The surface we are looking at belongs to a transcriptional regulator, and it is built from helices. Near the start of the chain, charged side chains surround exposed aromatic rings. Next to them, a largely hydrophobic patch extends onto a helix from much later in the sequence. An 80-residue helical minibinder covers both areas.

Here is the target: MATTTASQRRAEARQEYDAFIAECPSRQVLDTIADKWVTLVLAALDGGPARYSQLSRQIAGVSQKMLTQTLRQLERDGLVDRTVTASVPVRVDYTLTPLGASLVAVIAPLKRWAEQHMPDVRSSRRRYDRRARDADRSPATRSD

And here is the starting binder: GAQKVKKFLDVLKEDIRNGKISVLDSLFDLVFYIHKNREELNEEIIEVFKEMYDFLLEKAKNDELLYEMVLFSYKFYFEN

Folding the sequences together gives this model.
């Protein structure tokens, strides 16, 4: 009869934890959501299933190349489901998976923060850019 | 079981306390760990996860954005 001691259980837990981190590190998730188009697609799908054309219209500035690549990445990562309906023409719908929905919940406060504070960010950018232009127009800065 | 999950999360807590992993990184690791265990959830395991969220909220209490990210993740799983 093999009785596992408390010390052995702690060592086993450390080993399991280390193996988990090696397979599914938070860095891979952060790299995924750092992509602008990933975050926007996830946010768009939070409102429900969508077709490609709906996503393209909803996400200002996204090219077909970027939207296609983003959706493939999200499907591969298990964050989005792609459902094909055999009709004429073929219908393709995208939805959040449960994992994708949980990720959206984590990042929703960040999206809200950005929407709330973008006027302040834009004002700060305008002040910085004005100072930089004024410095570039100075004869002293041109002599460098 | 619940003891296995608790022991795993105790390792994560230790690494947070020692500065080996940030609270933000820990939140994403927790989300993936819950997902990995989603077919085995029971009331005891759910309580262990809730205790982990309490720990993260305390660690994030002085970072408003991070605190809200942890809280919204909690609400997703446990408040419908």
């Amino acid at each position: 009869m093999a009785t596992t001691t408390a010390s052995q259980r702690r060592a086993e837990a450390r080993q399991e934890y280390d193996a988990f981190i090696a397979e599914c590190p938070s860095r891979q998730v952060l790299d995924t959501i750092a992509d602008k188009w990933v975050t926007l697609v996830l946010a768009a799908l939070d409102g429900g299933p969508a077709r490609y054309s709906q996503l393209s219209r909803q996400i200002a500035g996204v090219s077909q190349k970027m939207l296609t690549q983003t959706l493939r990445q999200l499907e591969r990562d298990g964050l989005v489901d792609r459902t094909v309906t055999a009709s004429v023409p073929v219908r393709v719908d995208y939805t959040l998976t449960p994992l994708g929905a949980s990720l959206v919940a984590v990042i929703a406060p960040l999206k809200r923060w950005a929407e709330q504070h973008m006027p302040d960010v834009r004002s700060s950018r305008r002040r910085y850019d004005r100072r930089a232009r004024d410095a570039d127009r100075s004869p002293a800065t041109r002599s460098d | 079981g619940a003891q296995k999950v608790k022991k795993f999360l105790d390792v994560l807590k230790e690494d947070i306390r020692n500065g080996k992993i940030s609270v933000l990184d820990s939140l994403f690791d927790l989300v993936f760990y819950i997902h990995k265990n989603r077919e085995e959830l029971n009331e005891e395991i759910i309580e262990v996860f809730k205790e982990m969220y309490d720990f993260l909220l305390e660690k994030a209490k002085n970072d408003e954005l991070l605190y809200e990210m942890v809280l919204f993740s909690y609400k997703f799983y446990f408040e419908n």

Every structure we discuss is predicted, and every verdict on binding is computed from those models rather than measured. Each step makes one swap in the best design so far, which we call the incumbent.

## Step 1: L24I

We begin on the binder's second helix with L24I, which is predicted to be neutral. Neither leucine nor isoleucine keeps a steady hold on the target, so moving the side chain's branch point probably matters little to the interface. The starting design remains the incumbent.

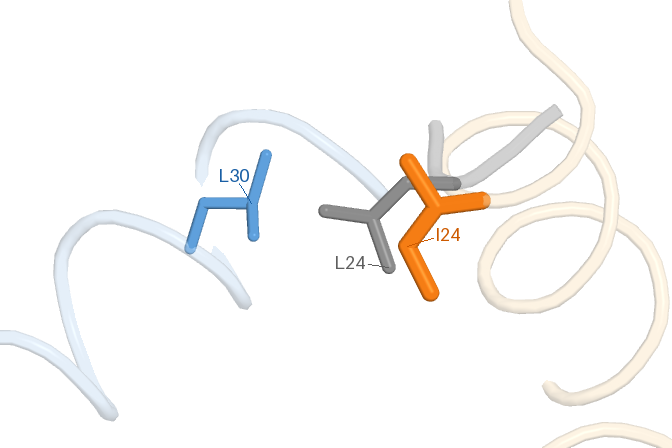
L24I near target Leu30, with the old side chain in gray, the new one in orange and the target in blue. The close-ups each come from a single predicted structure, whose polar contacts are dashed; the text follows the consensus of the predictions, so the two can differ.

## Step 2: L12M

L12M, on the first helix, is predicted to bind better. Both side chains rest against target Tyr17, but flexible methionine may fit the ring more comfortably. Elsewhere, binder Phe28 now reaches target Ile107, so the benefit need not be entirely local. We carry Met12 forward.

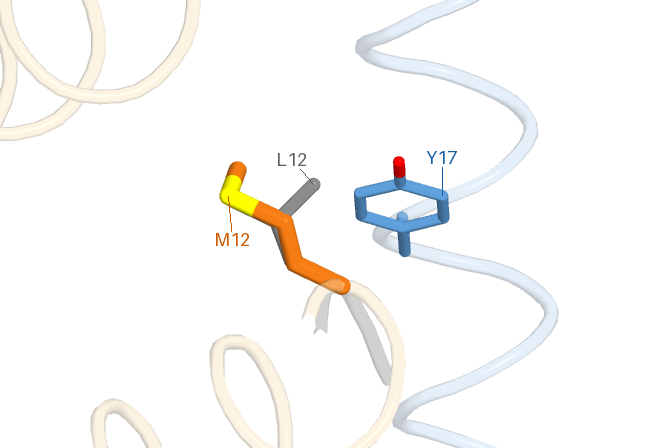
L12M beside target Tyr17.

## Step 3: D29Y

Back on the second helix, D29Y leaves predicted binding about the same. Aspartate touches target Ile21 and hydrogen-bonds to Ser26. Tyrosine gives up those bonds but touches both residues and adds target Cys24, while binder Phe28 loses target Ile107. Gains and losses may cancel, and Asp29 stays.

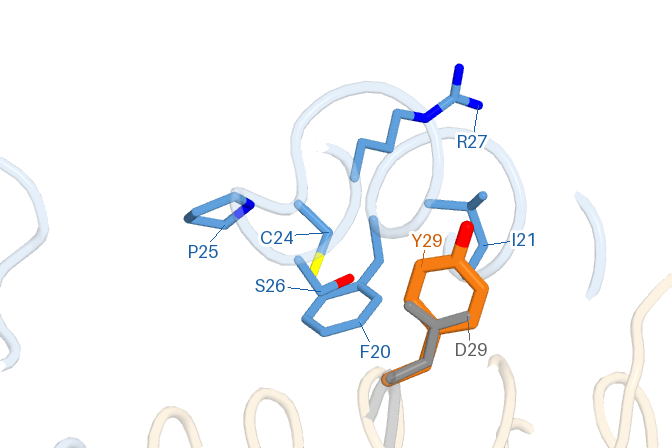
D29Y with target Ile21, Cys24, Ser26 and their neighbours.

## Step 4: K7D

With K7D, on the first helix, we have what is expected to be a stronger binder. Lysine only grazes target Ala13, whereas aspartate forms a salt bridge with target Arg9. Either the new pairing or the removal of a positive charge near arginine could account for this. Asp7 joins the incumbent.

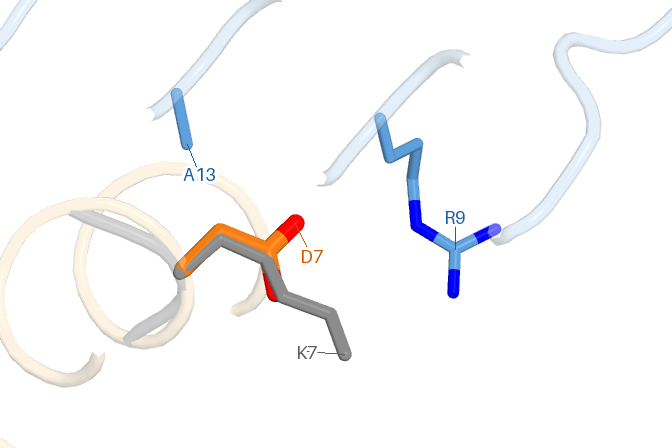
K7D with target Arg9 and Ala13.

## Step 5: D29T

D29T is predicted to be neutral. Threonine lies against target Phe20 and Ile21, without aspartate's hydrogen bonds to Ser26. As with tyrosine, nonpolar contact seems able to stand in for those bonds. We keep Asp29.

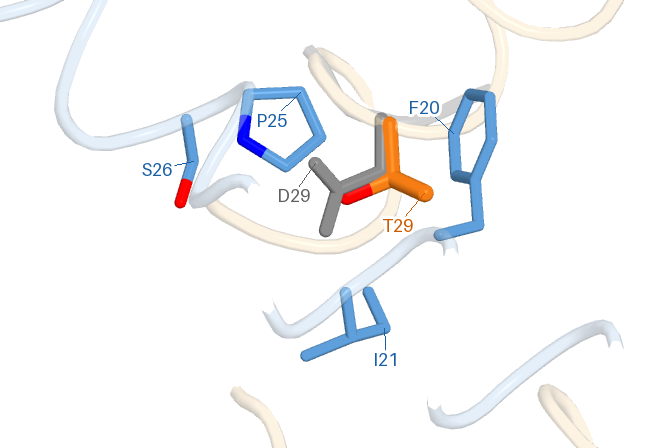
D29T among target Phe20, Ile21, Pro25 and Ser26.

## Step 6: F72N

Over on the fourth helix, F72N is predicted to be beneficial. Phenylalanine leans on target Pro109. Asparagine preserves that contact and adds a hydrogen bond to the backbone of target Ala105. A small polar group apparently suits this spot better than a large ring, and Asn72 is carried forward.

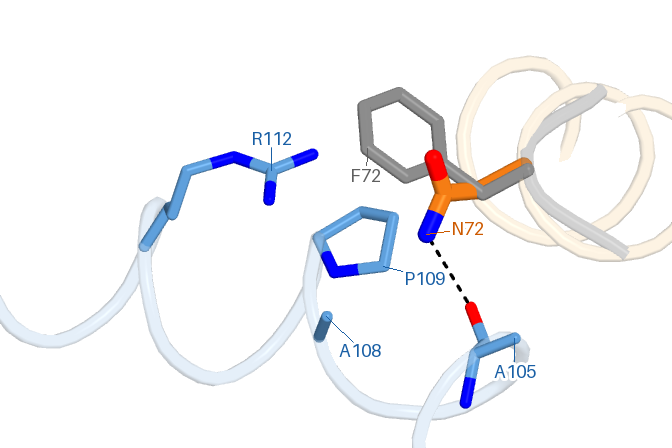
F72N with target Ala105, Ala108, Pro109 and Arg112.

## Step 7: M69W

One turn away, M69W is predicted to bind far more weakly. Tryptophan meets target Val106, Pro109 and Leu110, just as methionine does. However, binder Asn72 loses its hydrogen bond and binder Leu65 leaves target Trp113. The bulky ring plausibly displaces the helix, and a new salt bridge from binder Glu68 to target Arg112 does not compensate. Met69 stays.

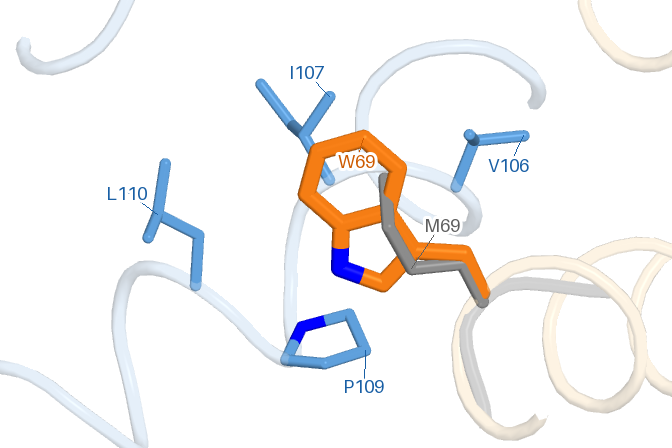
M69W against target Val106, Ile107, Pro109 and Leu110.

## Step 8: F32A

F32A, on the second helix, is predicted to be deleterious. The ring covers target Pro25, Val29 and Leu99, while alanine merely brushes Phe20 and Pro25. A methyl group is probably too short to bury this hydrophobic patch, so the incumbent stands.

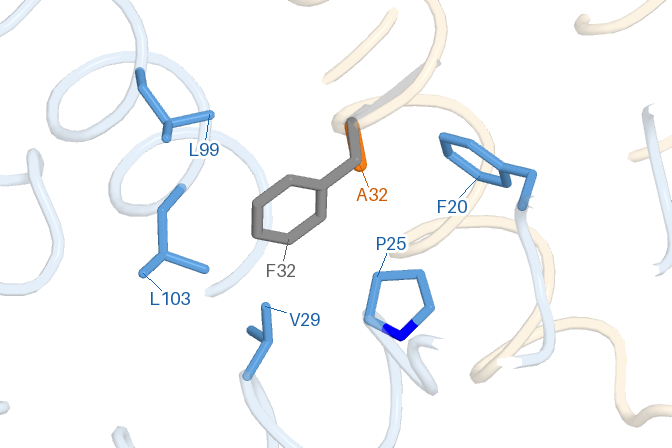
F32A with target Phe20, Pro25, Val29 and Leu99.

## Step 9: Y77F

Near the end of the fourth helix, Y77F is predicted to bind about equally well. Either ring sits against target Ser102, suggesting that the hydroxyl is dispensable. Binder His35 picks up contact with target Pro98 and a hydrogen bond to Ser102, without a net gain. We retain Tyr77.

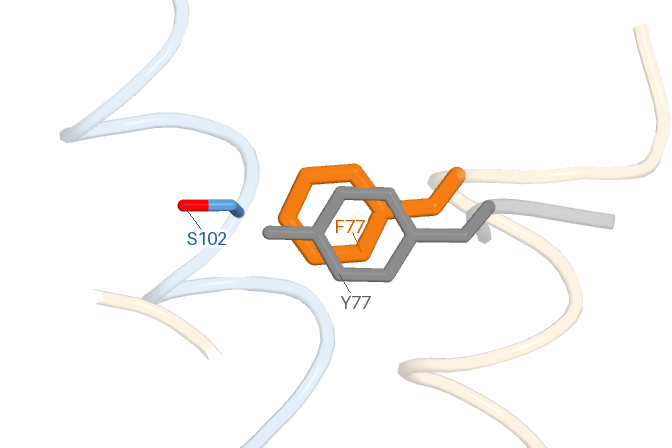
Y77F beside target Ser102.

## Step 10: F28S

F28S, on the second helix, is expected to give a much weaker binder. Phenylalanine nestles among target Ser26, Val29, Leu30 and Ile33 on one helix and Leu103, Val106 and Ile107 on another. Serine scarcely reaches Ser26 and Val29, presumably leaving this greasy pocket unfilled. Phe28 stays.

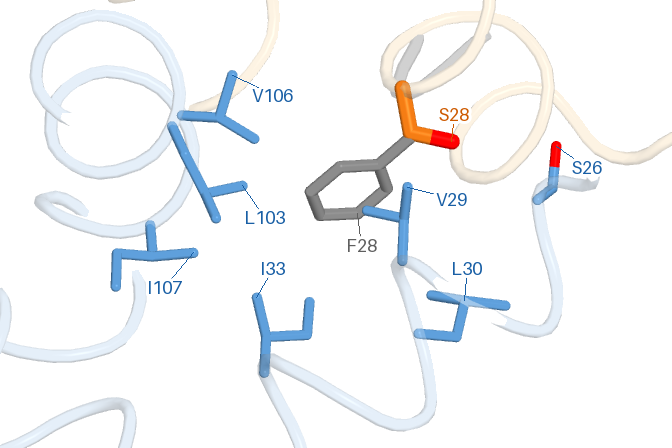
F28S among target Ser26, Val29, Leu30, Ile33, Leu103, Val106 and Ile107.

## Step 11: F32L

Next comes F32L, which is predicted to be neutral. Leucine lets go of target Leu99 but keeps Pro25 and Val29. Set this beside the alanine result, and the position appears to need hydrophobic bulk, though not necessarily a ring. The incumbent keeps Phe32.

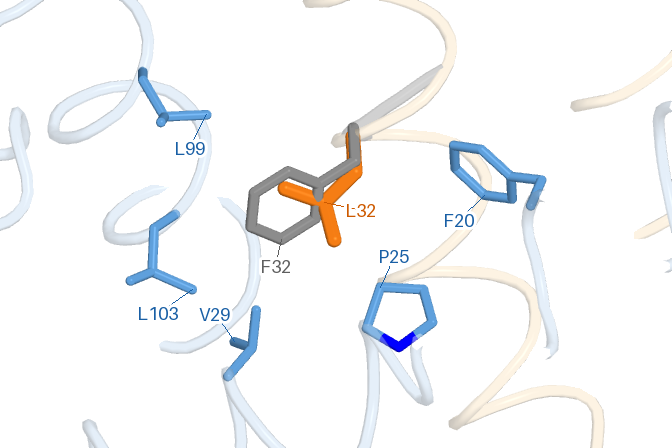
F32L with target Pro25, Val29, Leu99 and nearby residues.

## Step 12: V31Y

V31Y, also on the second helix, is predicted to be strongly deleterious. Valine only skims the target. Tyrosine presses against target Val29, Leu99, Ser102 and Leu103, and even hydrogen-bonds to the Leu99 backbone. But consider its neighbours: binder Phe28 loses target Leu103, and binder Phe32 loses target Leu99. The added ring may be crowding a good existing fit. We keep Val31.

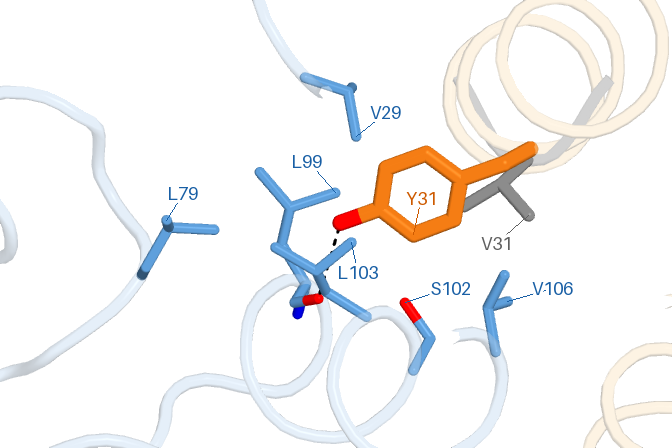
V31Y among target Val29, Leu99, Ser102 and Leu103.

## Step 13: H35V

A turn further along, H35V is predicted to bind much worse. Both histidine and valine touch target Leu99, so the contacts do not explain the drop. Valine's lower preference for helices is one possibility, but only a guess. His35 remains.

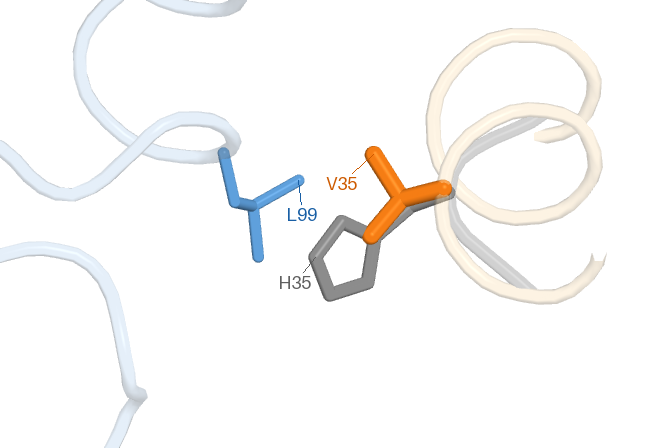
H35V beside target Leu99.

## Step 14: M69L

We return to the fourth helix for M69L, and the result is expected to be a far weaker binder. Leucine holds target Pro109 and Leu110 but loses Val106. Since tryptophan keeps that contact and also fares badly, the likely requirement is methionine's slender, flexible shape. The incumbent is unchanged.

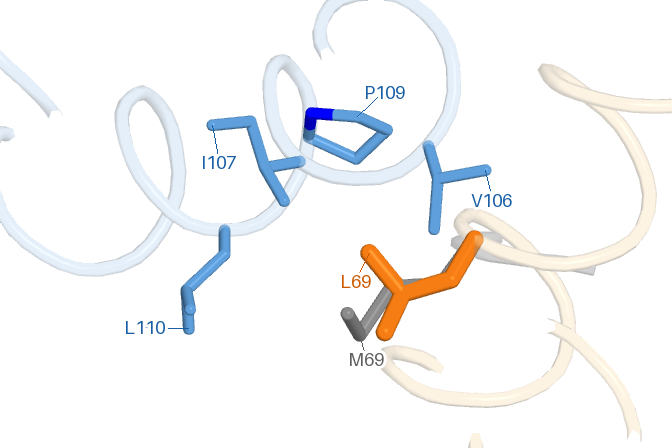
M69L against target Val106, Ile107, Pro109 and Leu110.

## Step 15: D7N

D7N makes no appreciable difference to predicted binding. The salt bridge disappears, and asparagine has only glancing contact with target Arg9 and Ala13. This suggests that K7D helps mainly by removing lysine from the arginine's neighbourhood, with the bridge itself adding little. Asp7 stays.

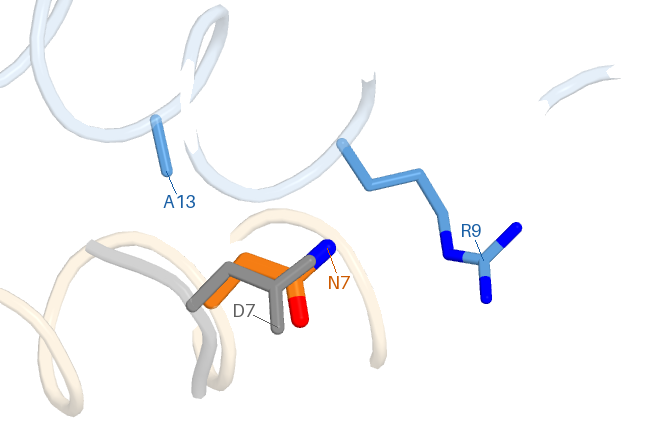
D7N with target Arg9 and Ala13.

## Step 16: F8S

Next door on the first helix, F8S is predicted to bind more weakly. Phenylalanine lies across target Glu16, Tyr17 and Phe20, whereas serine hardly reaches that surface. Binder Lys4 gains a salt bridge to target Glu16, apparently too little to replace the aromatic packing. We keep Phe8.

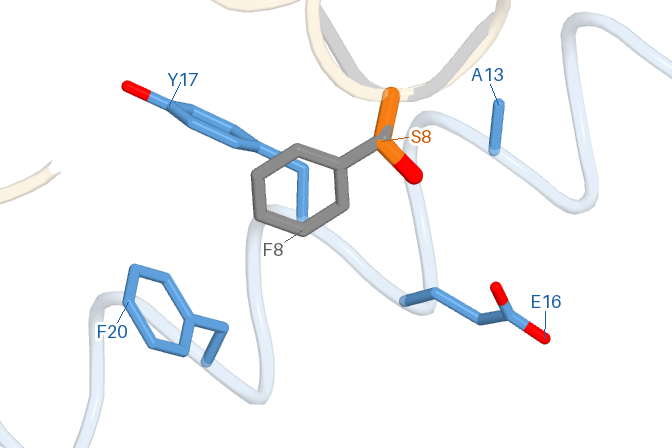
F8S with target Ala13, Glu16, Tyr17 and Phe20.

## What this target wants

The best design in the series carries L12M, K7D and F72N. Its interface is modelled with confidence, and it is predicted to bind far more tightly than the starting design.

Here is its sequence: GAQKVKDFLDVMKEDIRNGKISVLDSLFDLVFYIHKNREELNEEIIEVFKEMYDFLLEKAKNDELLYEMVLNSYKFYFEN

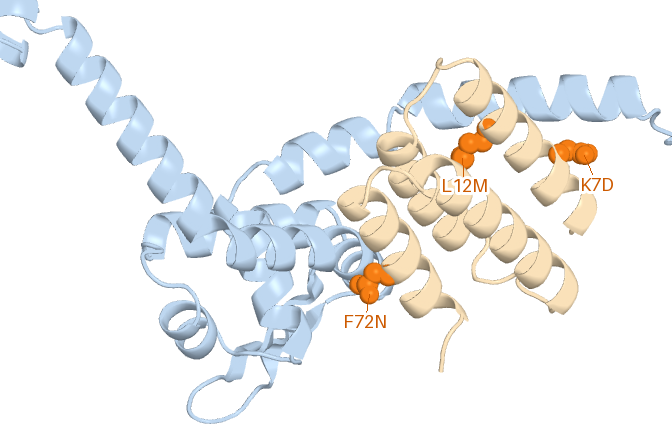
The whole final complex, with the target in pale blue, the binder in pale orange and the side chains from K7D, L12M and F72N as orange spheres.

So what do the predictions favor? At the centre, they favor well-fitted hydrophobic side chains on the binder: Phe28 in the pocket between target helices, Met69 against target Val106, Pro109 and Leu110, and phenylalanine or leucine at position 32. Alongside these, they prefer a compact Val31 and, for unclear reasons, His35.

On the binder's first helix, they favor Phe8 and Met12 against target Tyr17, with aspartate or asparagine rather than lysine at position 7. On the fourth helix, they favor a polar Asn72 that can reach the target's backbone. Binder positions 24, 29 and 77 tolerate the alternatives tried.

The predictions argue against shrinking the binder's rings at 8, 28 or 32 to very small side chains, and against tyrosine at 31, valine at 35, or leucine or tryptophan at 69. On this surface, they reward a side chain that fits among its neighbours more than one that simply touches more of the target.